Designing a minibinder against CutA

The target is the divalent-cation tolerance protein CutA from a Chloroflexota bacterium, and the sequence used may be a single domain of it. The site centres on a strand near its C-terminus and the sheet surface beside that strand.

Target sequence: MSARPVLLLVTAATRDEAENLGEALVETGLAKRGSVVPVIHSFWMEDGKLERGHEALLLVTTSSEQAPKVEAYVREHSSFEAPHIVTLQLANETSG

Starting binder, 69 residues: SETRYYRFRLSDGSIVRARMTKNDNGSVDVLLVLRFAEGVESEEERDEALKDAIERAAILGLNFALENQ

Predicted complex (target, then binder):
Amino acid sequence: MSARPVLLLVTAATRDEAENLGEALVETGLAKRGSVVPVIHSFWMEDGKLERGHEALLLVTTSSEQAPKVEAYVREHSSFEAPHIVTLQLANETSG
Amino acid sequence: SETRYYRFRLSDGSIVRARMTKNDNGSVDVLLVLRFAEGVESEEERDEALKDAIERAAILGLNFALENQ
Repeated sequence: MSARPVLLLVTAATRDEAENLGEALVETGLAKRGSVVPVIHSFWMEDGKLERGHEALLLVTTSSEQAPKVEAYVREHSSFEAPHIVTLQLANETSG
Repeated sequence: SETRYYRFRLSDGSIVRARMTKNDNGSVDVLLVLRFAEGVESEEERDEALKDAIERAAILGLNFALENQ
């Protein structure tokens, strides 16, 4: 069975952190490619008030086989205690 | 955990379904299914549709992951 492509989105406190994580993941071969959005701005309502946030976003592509190792690396080296990680995977066109 | 289901249509008429599960540790798993519209037949057209679907799903997944509830 060949590994499936996986996209991970990882929040980081700063652009520099996102870049360092991405570079390390690519250099070690855990990720095929990394890209950094230097800042994302978030907005939400909380208790009737508009709240704002900002952080850097790291996008990495890898295989389904490597994705758990990427996640583990991020959790170990992130400055966040609980970094937000989104793992995106494509299902087969004919699969249920 | 919490699961959300999305369905949306791309500009070329293709249909995207996404199942998004927020795990107990706060991570979000996105399972994406793309059904190409009739007339979306070339490899290039299908690759563009897939890229669009992935971009939209990634944004929704990120927003789900960032919700502080």

All structures and binding changes described here come from computation, and none has been observed experimentally.

At the start, the binder's third strand pairs with the target's: binder V28, V30 and L32 make backbone hydrogen bonds along target I85 to A91, and the binder's helix lies alongside. Each round mutates the best binder so far, called the template, and is compared with it.

Round 1. What follows from V30M, F36N and G61F together? Binder V30 pairs with target T87 and Q89 and rests on L88. Binder F36 has no stable contact, and G61, in the helix, grazes target V86. Prediction: binding is reduced, and the variant has no reliable pose. Larger side chains at 30 and 61 may crowd the interface, but the three mutations cannot be judged separately.

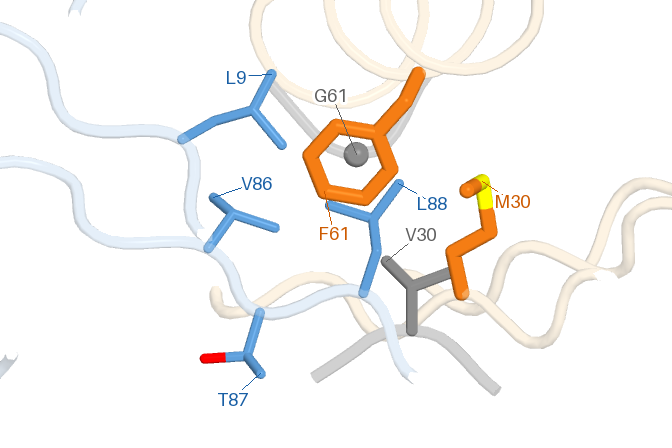
V30M and G61F near target L9, V86, T87 and L88, with old side chains in gray, new ones in orange and target residues in blue. Only one of the repeated predictions is pictured each time, with dashes for its possible hydrogen bonds; the description keeps to bonds found in a majority of the models.

Round 2. What does S27E do? Binder S27, early in the pairing strand, lightly touches target E71, R75 and I85. Prediction: the variant scores below the template and cannot be placed with confidence. Glutamate could in principle pair with target R75, but its length, or repulsion from E71, may outweigh that.

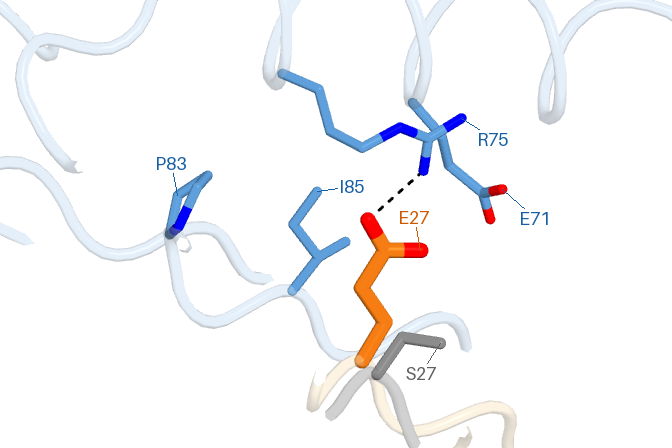
S27E beside target E71, R75, P83 and I85.

Round 3. How does the binder respond to N25T, G61L and L66A? Its loop residue N25 brushes target E71 and R75, G61 skims target V86, and L66 leans on target H84. Prediction: the set is harmful to predicted binding, leaving the pose uncertain. Leucine may not fit where glycine was, and alanine offers H84 less surface, though neither effect is isolated.

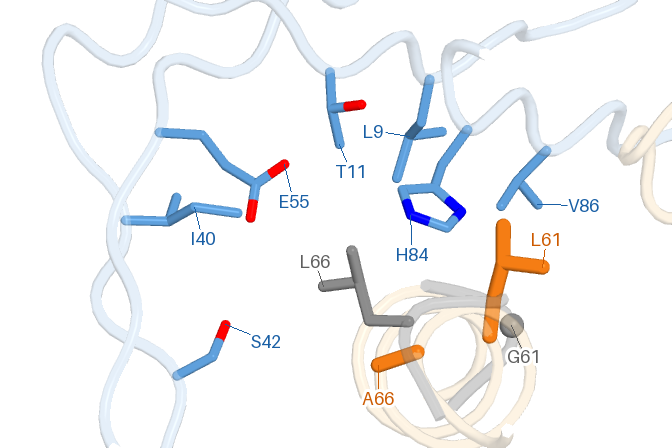
L66A and G61L, laid onto the template's pose, with target residues including L9, H84 and V86.

Round 4. What is the effect of D29N with F36Y? Binder D29 makes only slight contact with target T87, and binder F36 has no steady partner. Prediction: binding is improved, and both mutations enter the template. N29 still only grazes target T87 and Y36 has no steady partner either, so the contacts do not explain the gain. Chemically, the pair removes a negative charge and adds a hydroxyl group.

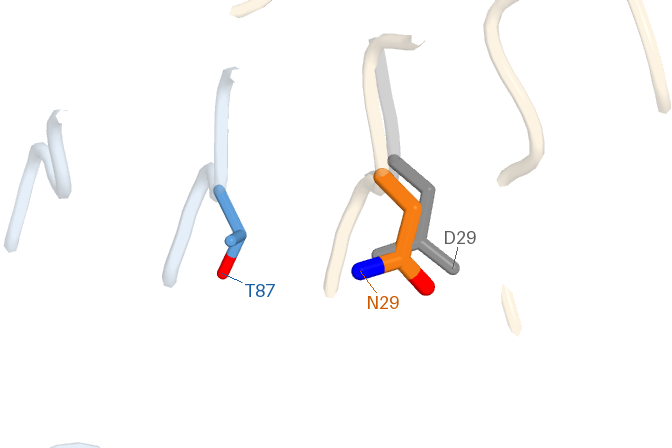
D29N next to target T87.

Round 5. What happens with V30S? Binder V30 sits in the middle of the paired strand, bonded to the backbone of target T87 and Q89, with its side chain against L88. Prediction: a large loss, with no dependable pose. Serine can make the same backbone bonds, so the likely cost is the loss of valine's nonpolar surface and its strong preference for strands.

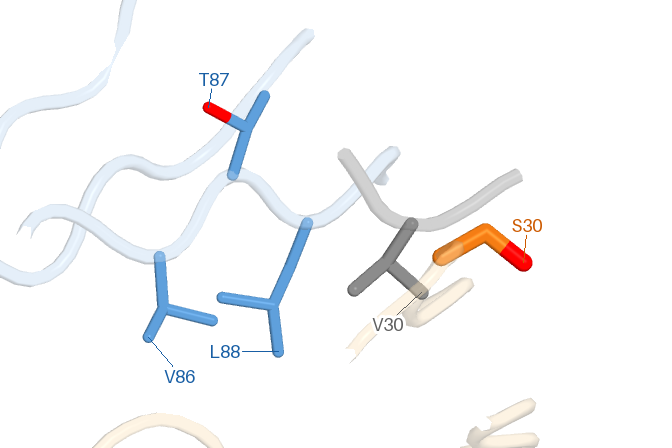
V30S with target V86, T87 and L88.

Round 6. How does L31M fare? Binder L31 points to the opposite face of the strand from V30 and lies against target Q89 and A91. Prediction: the variant is predicted to bind more weakly. M31 keeps both contacts, and binder V33 even adds one with target A91. The contacts do not account for the loss, although methionine's greater flexibility could play a part.

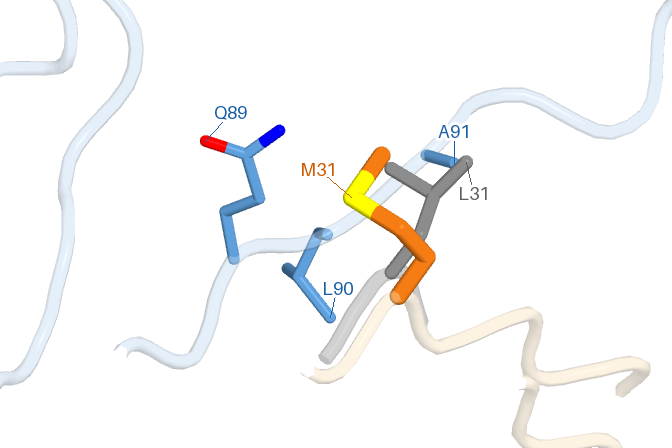
L31M alongside target Q89, L90 and A91.

Round 7. What about L31M combined with A65N and L66F? Binder L31 contacts target Q89 and A91. Near the end of the binder's helix, A65 just reaches target H84 and V86, while L66 rests on H84. Prediction: this variant scores far below the template, and its placement is unresolved. L31M alone cost less, which suggests that polar asparagine, bulky phenylalanine or both add to the damage.

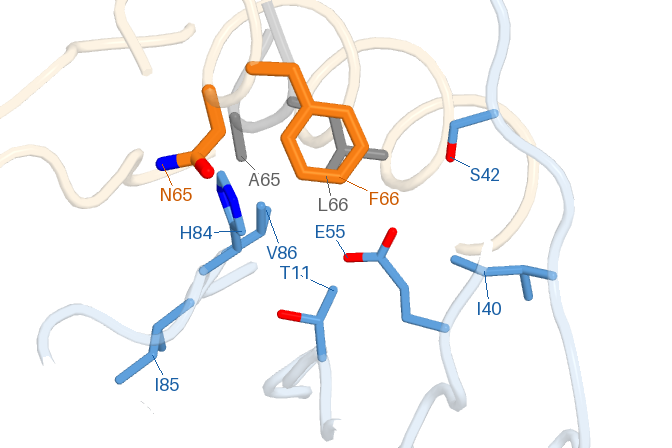
L66F and A65N among target residues including S42, E55, H84 and V86.

Round 8. Where do N25H and A58V lead? Binder N25 has glancing contacts with target E71, R75 and A82, and binder A58 sits against target L9. Prediction: binding is greatly reduced, and no trustworthy pose emerges. Valine is wider than alanine and less suited to a helix, so it may push the helix off the target's sheet. Histidine could also contribute.

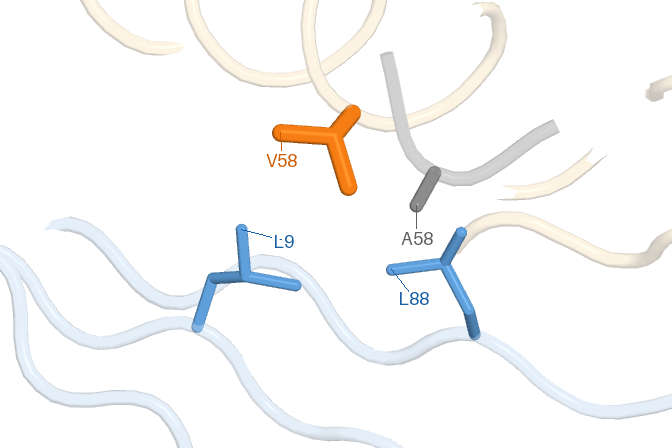
A58V facing target L9 and L88.

Round 9. What comes of L34K and N68S? Binder L34 lightly touches target E93, and N68, in the binder's tail, skims target W44 and E46. Prediction: a loss in predicted binding, with the pose in doubt. Lysine might seem a match for E93, but it replaces a nonpolar side chain that may help hold strand and helix together. The share due to N68S is unknown.

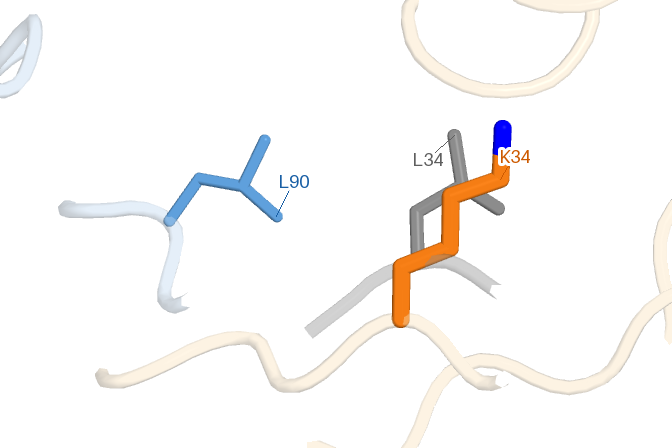
L34K near target L90.

Round 10. What does V28W change? Binder V28 hydrogen-bonds to the backbone of target I85 and T87 and presses against V86. Prediction: the mutation is predicted to be very harmful, and the binder has no well-defined position. Tryptophan's double ring probably cannot fit the space valine fills without prying the paired strands apart.

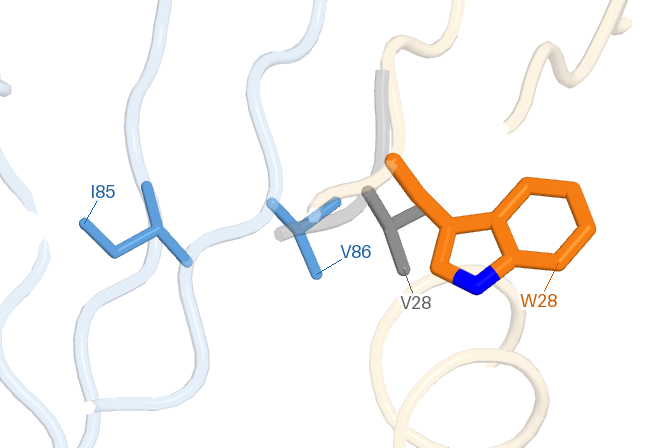
V28W beside target I85 and V86.

Round 11. How does L62V affect the complex? Binder L62 reaches from the helix to target L9 and L57, a nonpolar patch on the sheet. Prediction: the variant is predicted to bind much more weakly, and no firm pose is found. Valine is equally uncharged but shorter, and it branches next to the backbone. It probably falls short of the patch and may also unsettle the helix.

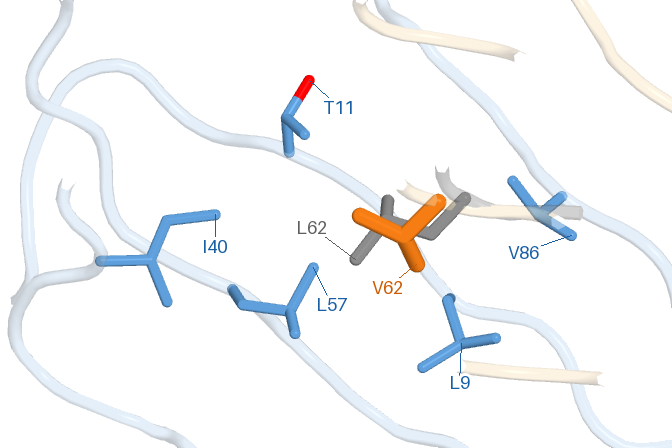
L62V with target L9, T11, I40, L57 and V86.

Round 12. What results from A65G with L66I? Binder A65 is in marginal contact with target H84 and V86, and binder L66 lies on H84. Prediction: the pair scores below the template. I66 touches target W44 as well as H84, while G65 loses touch with V86. Elsewhere, binder S27 gains a hydrogen bond to target E71, and binder L62 replaces V28 against target V86. Glycine may leave a gap and loosen the helix end, though isoleucine's role is not separated.

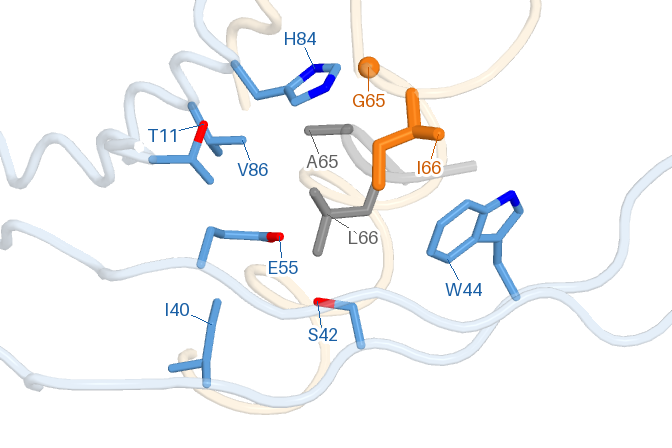
A65G and L66I near target residues including W44, H84 and V86.

Round 13. And what of A65V with L66K? Again, binder A65 grazes target H84 and V86, and binder L66 contacts H84. Prediction: binding is essentially unchanged, so the template stays. V65 settles against target H84 and V86. K66 lies along target S42, W44 and H84 and forms a salt bridge with E55. The added contacts bring no net gain, perhaps because confining a flexible, charged lysine and stripping away its water has a cost.

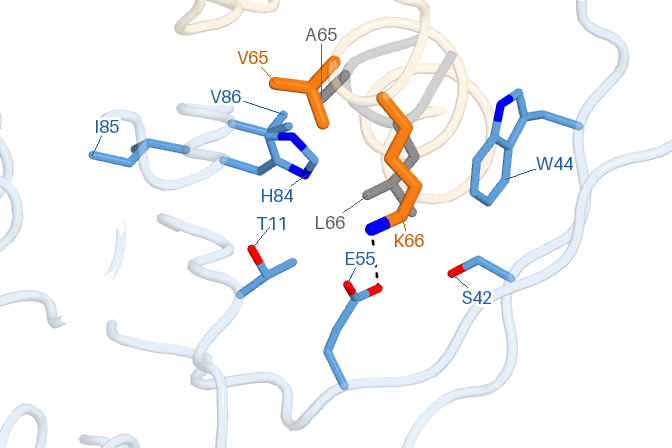
A65V and L66K with target residues including S42, W44, E55, H84 and V86.

Round 14. How do S27V and L32I perform together? Binder S27 now rests on target I85. Binder L32 pairs with the backbone of target Q89 and A91 and covers L90. Prediction: the variant is predicted to bind more weakly, without a convincing pose. As with S27E, a small serine gives way to something larger, so position 27 may be cramped. This round alone cannot clear L32I.

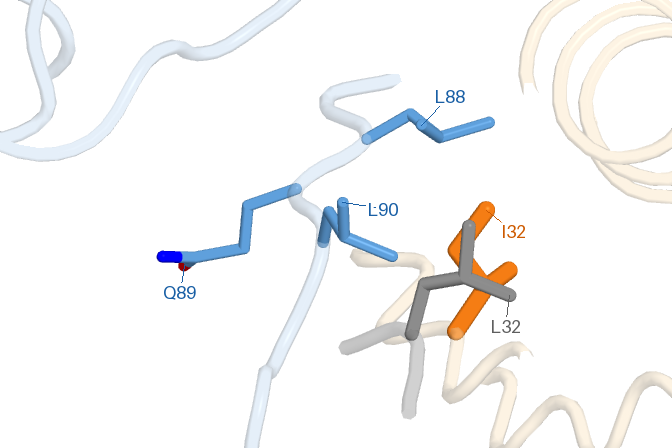
L32I beside target L88, Q89 and L90.

Round 15. What is the consequence of R17H? Binder R17, on the second strand, forms a salt bridge with target E93. Prediction: binding is reduced. H17 has no steady contact with the target, and binder L62 loses its hold on target L9 and L57. Histidine is shorter and mostly neutral, so it probably cannot stand in for arginine, and the distant change suggests that the whole binder shifts.

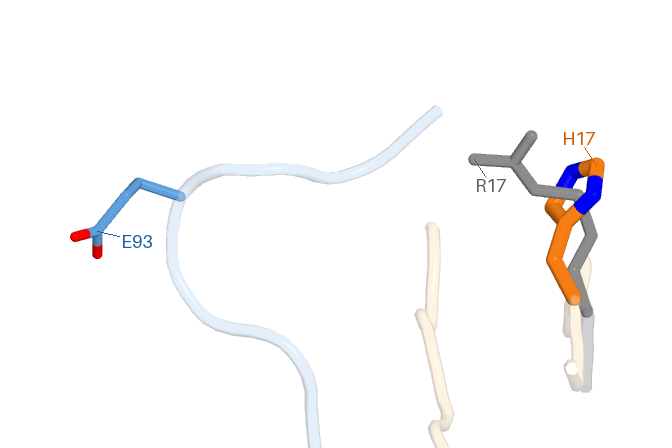
R17H with target E93.

Round 16. What do L32I, R35V and L50R do as a set? Binder L32 pairs with target Q89 and A91, both L32 and the helix residue L50 touch target L90, and binder R35 has a salt bridge with target E93. Prediction: a gain in predicted binding, and all three are carried forward. I32 keeps leucine's contacts, and V35 lies against target T94. R50 still touches target L90 and now bridges to E93. Binder V33 meets target N92, and binder L34 adds backbone bonds to N92 and T94. The longer strand pairing plausibly explains the gain, since valine and isoleucine favor strands, but no single mutation can be credited. L32I's presence here makes S27V the likelier problem in round 14.

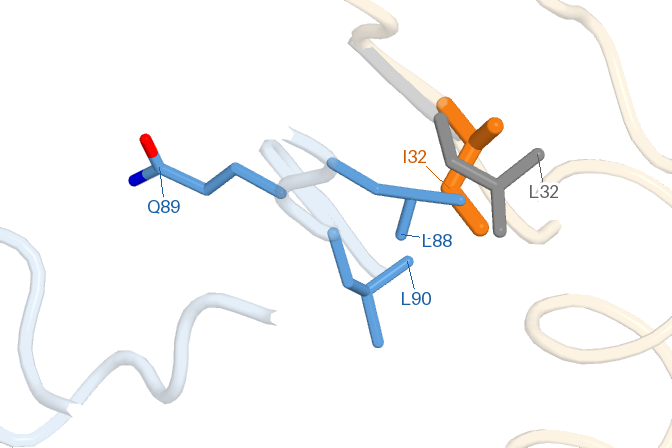
L32I in this variant, with target L88, Q89 and L90.

Round 17. What does A65V do by itself? In the current template, binder A65 makes a backbone hydrogen bond to target H84. Prediction: the variant scores far above the template and replaces it. V65 keeps that bond and adds side-chain contact with target H84 and V86, probably filling space that alanine leaves open. This suggests that L66K offset a benefit in round 13, although the template was different then.

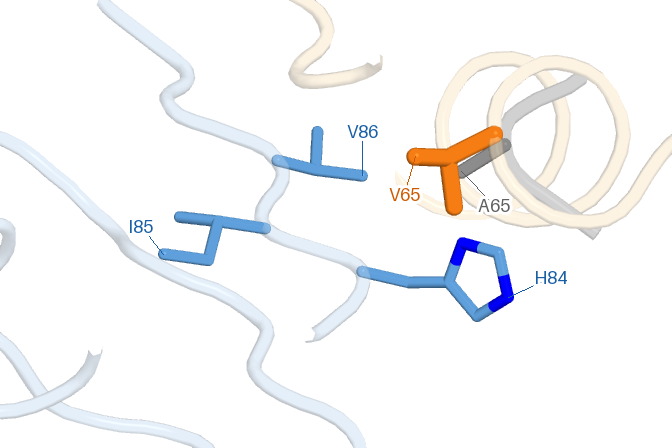
A65V next to target H84, I85 and V86.

Round 18. What happens with N29Q, L31F and G61Q? All three binder positions make only light contact: N29 with target T87, L31 with target Q89 and A91, and G61 with target V86. Prediction: a large loss, and the pose becomes unreliable. Every side chain grows, so crowding is plausible. Each variant that replaces G61 has a predicted loss, hinting that the helix passes close to the target here, but each also carries other mutations.

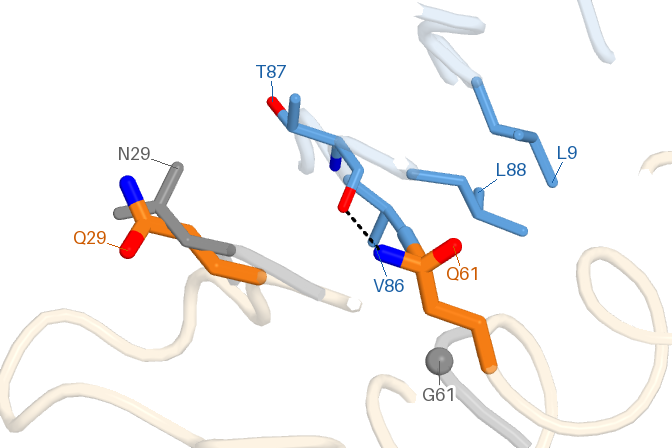
G61Q and N29Q with target L9, V86, T87 and L88.

Round 19. How does G26A turn out? Binder G26, at the start of the pairing strand, has no consistent contact with the target. Prediction: the mutation is predicted to be harmless but no real help, and it is not kept. A26 touches target A82 and H84 and bonds to the backbone of I85, while binder N25 gains a hydrogen bond and packing with target R75. Binder V28 loses contact with target V86, which may cancel these additions.

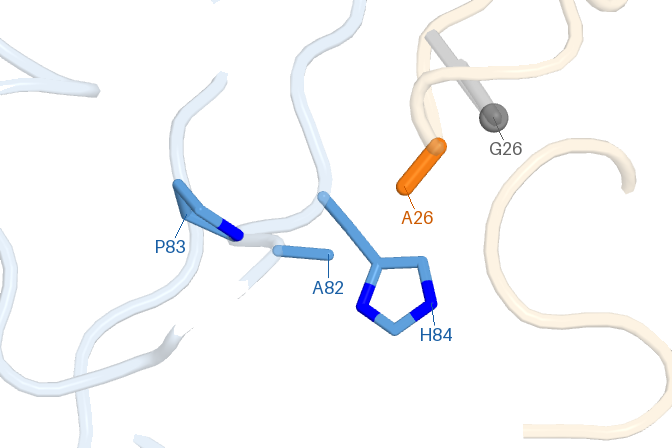
G26A near target A82, P83 and H84.

The best design overall is the template from round 17, carrying D29N, L32I, R35V, F36Y, L50R and A65V. It is predicted to bind much more tightly than the starting binder, with a confidently modelled interface.

Final binder: SETRYYRFRLSDGSIVRARMTKNDNGSVNVLIVLVYAEGVESEEERDEARKDAIERAAILGLNFVLENQ

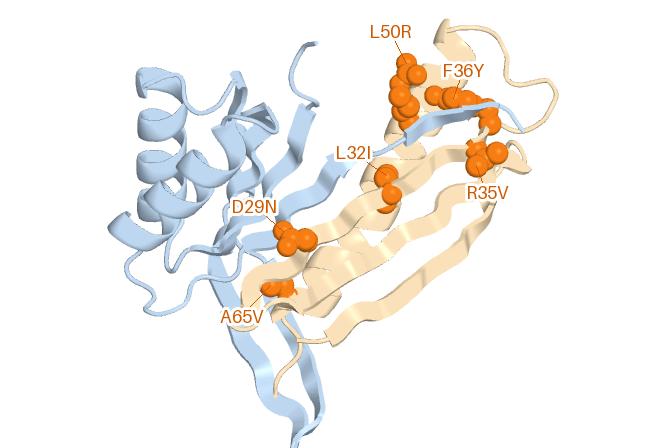
The final complex, with the target in pale blue, the binder in pale orange and the side chains that differ from the start as orange spheres.

What does this target want from a binder? The predictions favor a long partner strand, with binder positions 28, 30, 32, 34 and 36 bonding to the target backbone from I85 to G96. Compact, branched, nonpolar side chains suit 28, 30 and 32, where they cover target V86, L88 and L90. Target E93 appears to welcome a positive partner, and in the final model it has a salt bridge from binder R50 and a hydrogen bond from Y36.

On the binder's helix, the predictions favor a close nonpolar fit: I54 on target L88, A58 on L9, L62 on L9 and L57, and V65 and L66 at H84. Valine at 65, which also reaches target V86, is the clearest single predicted gain.

The single mutations argue against tryptophan at binder position 28, serine at 30 and valine at 62 most strongly, and also against histidine at 17, glutamate at 27 and methionine at 31. Keeping 58 and 61 small looks prudent, though that evidence comes only from combined mutations. Extra contacts do not guarantee tighter predicted binding, so the predictions favor additions that leave the strand pairing and its nonpolar packing intact.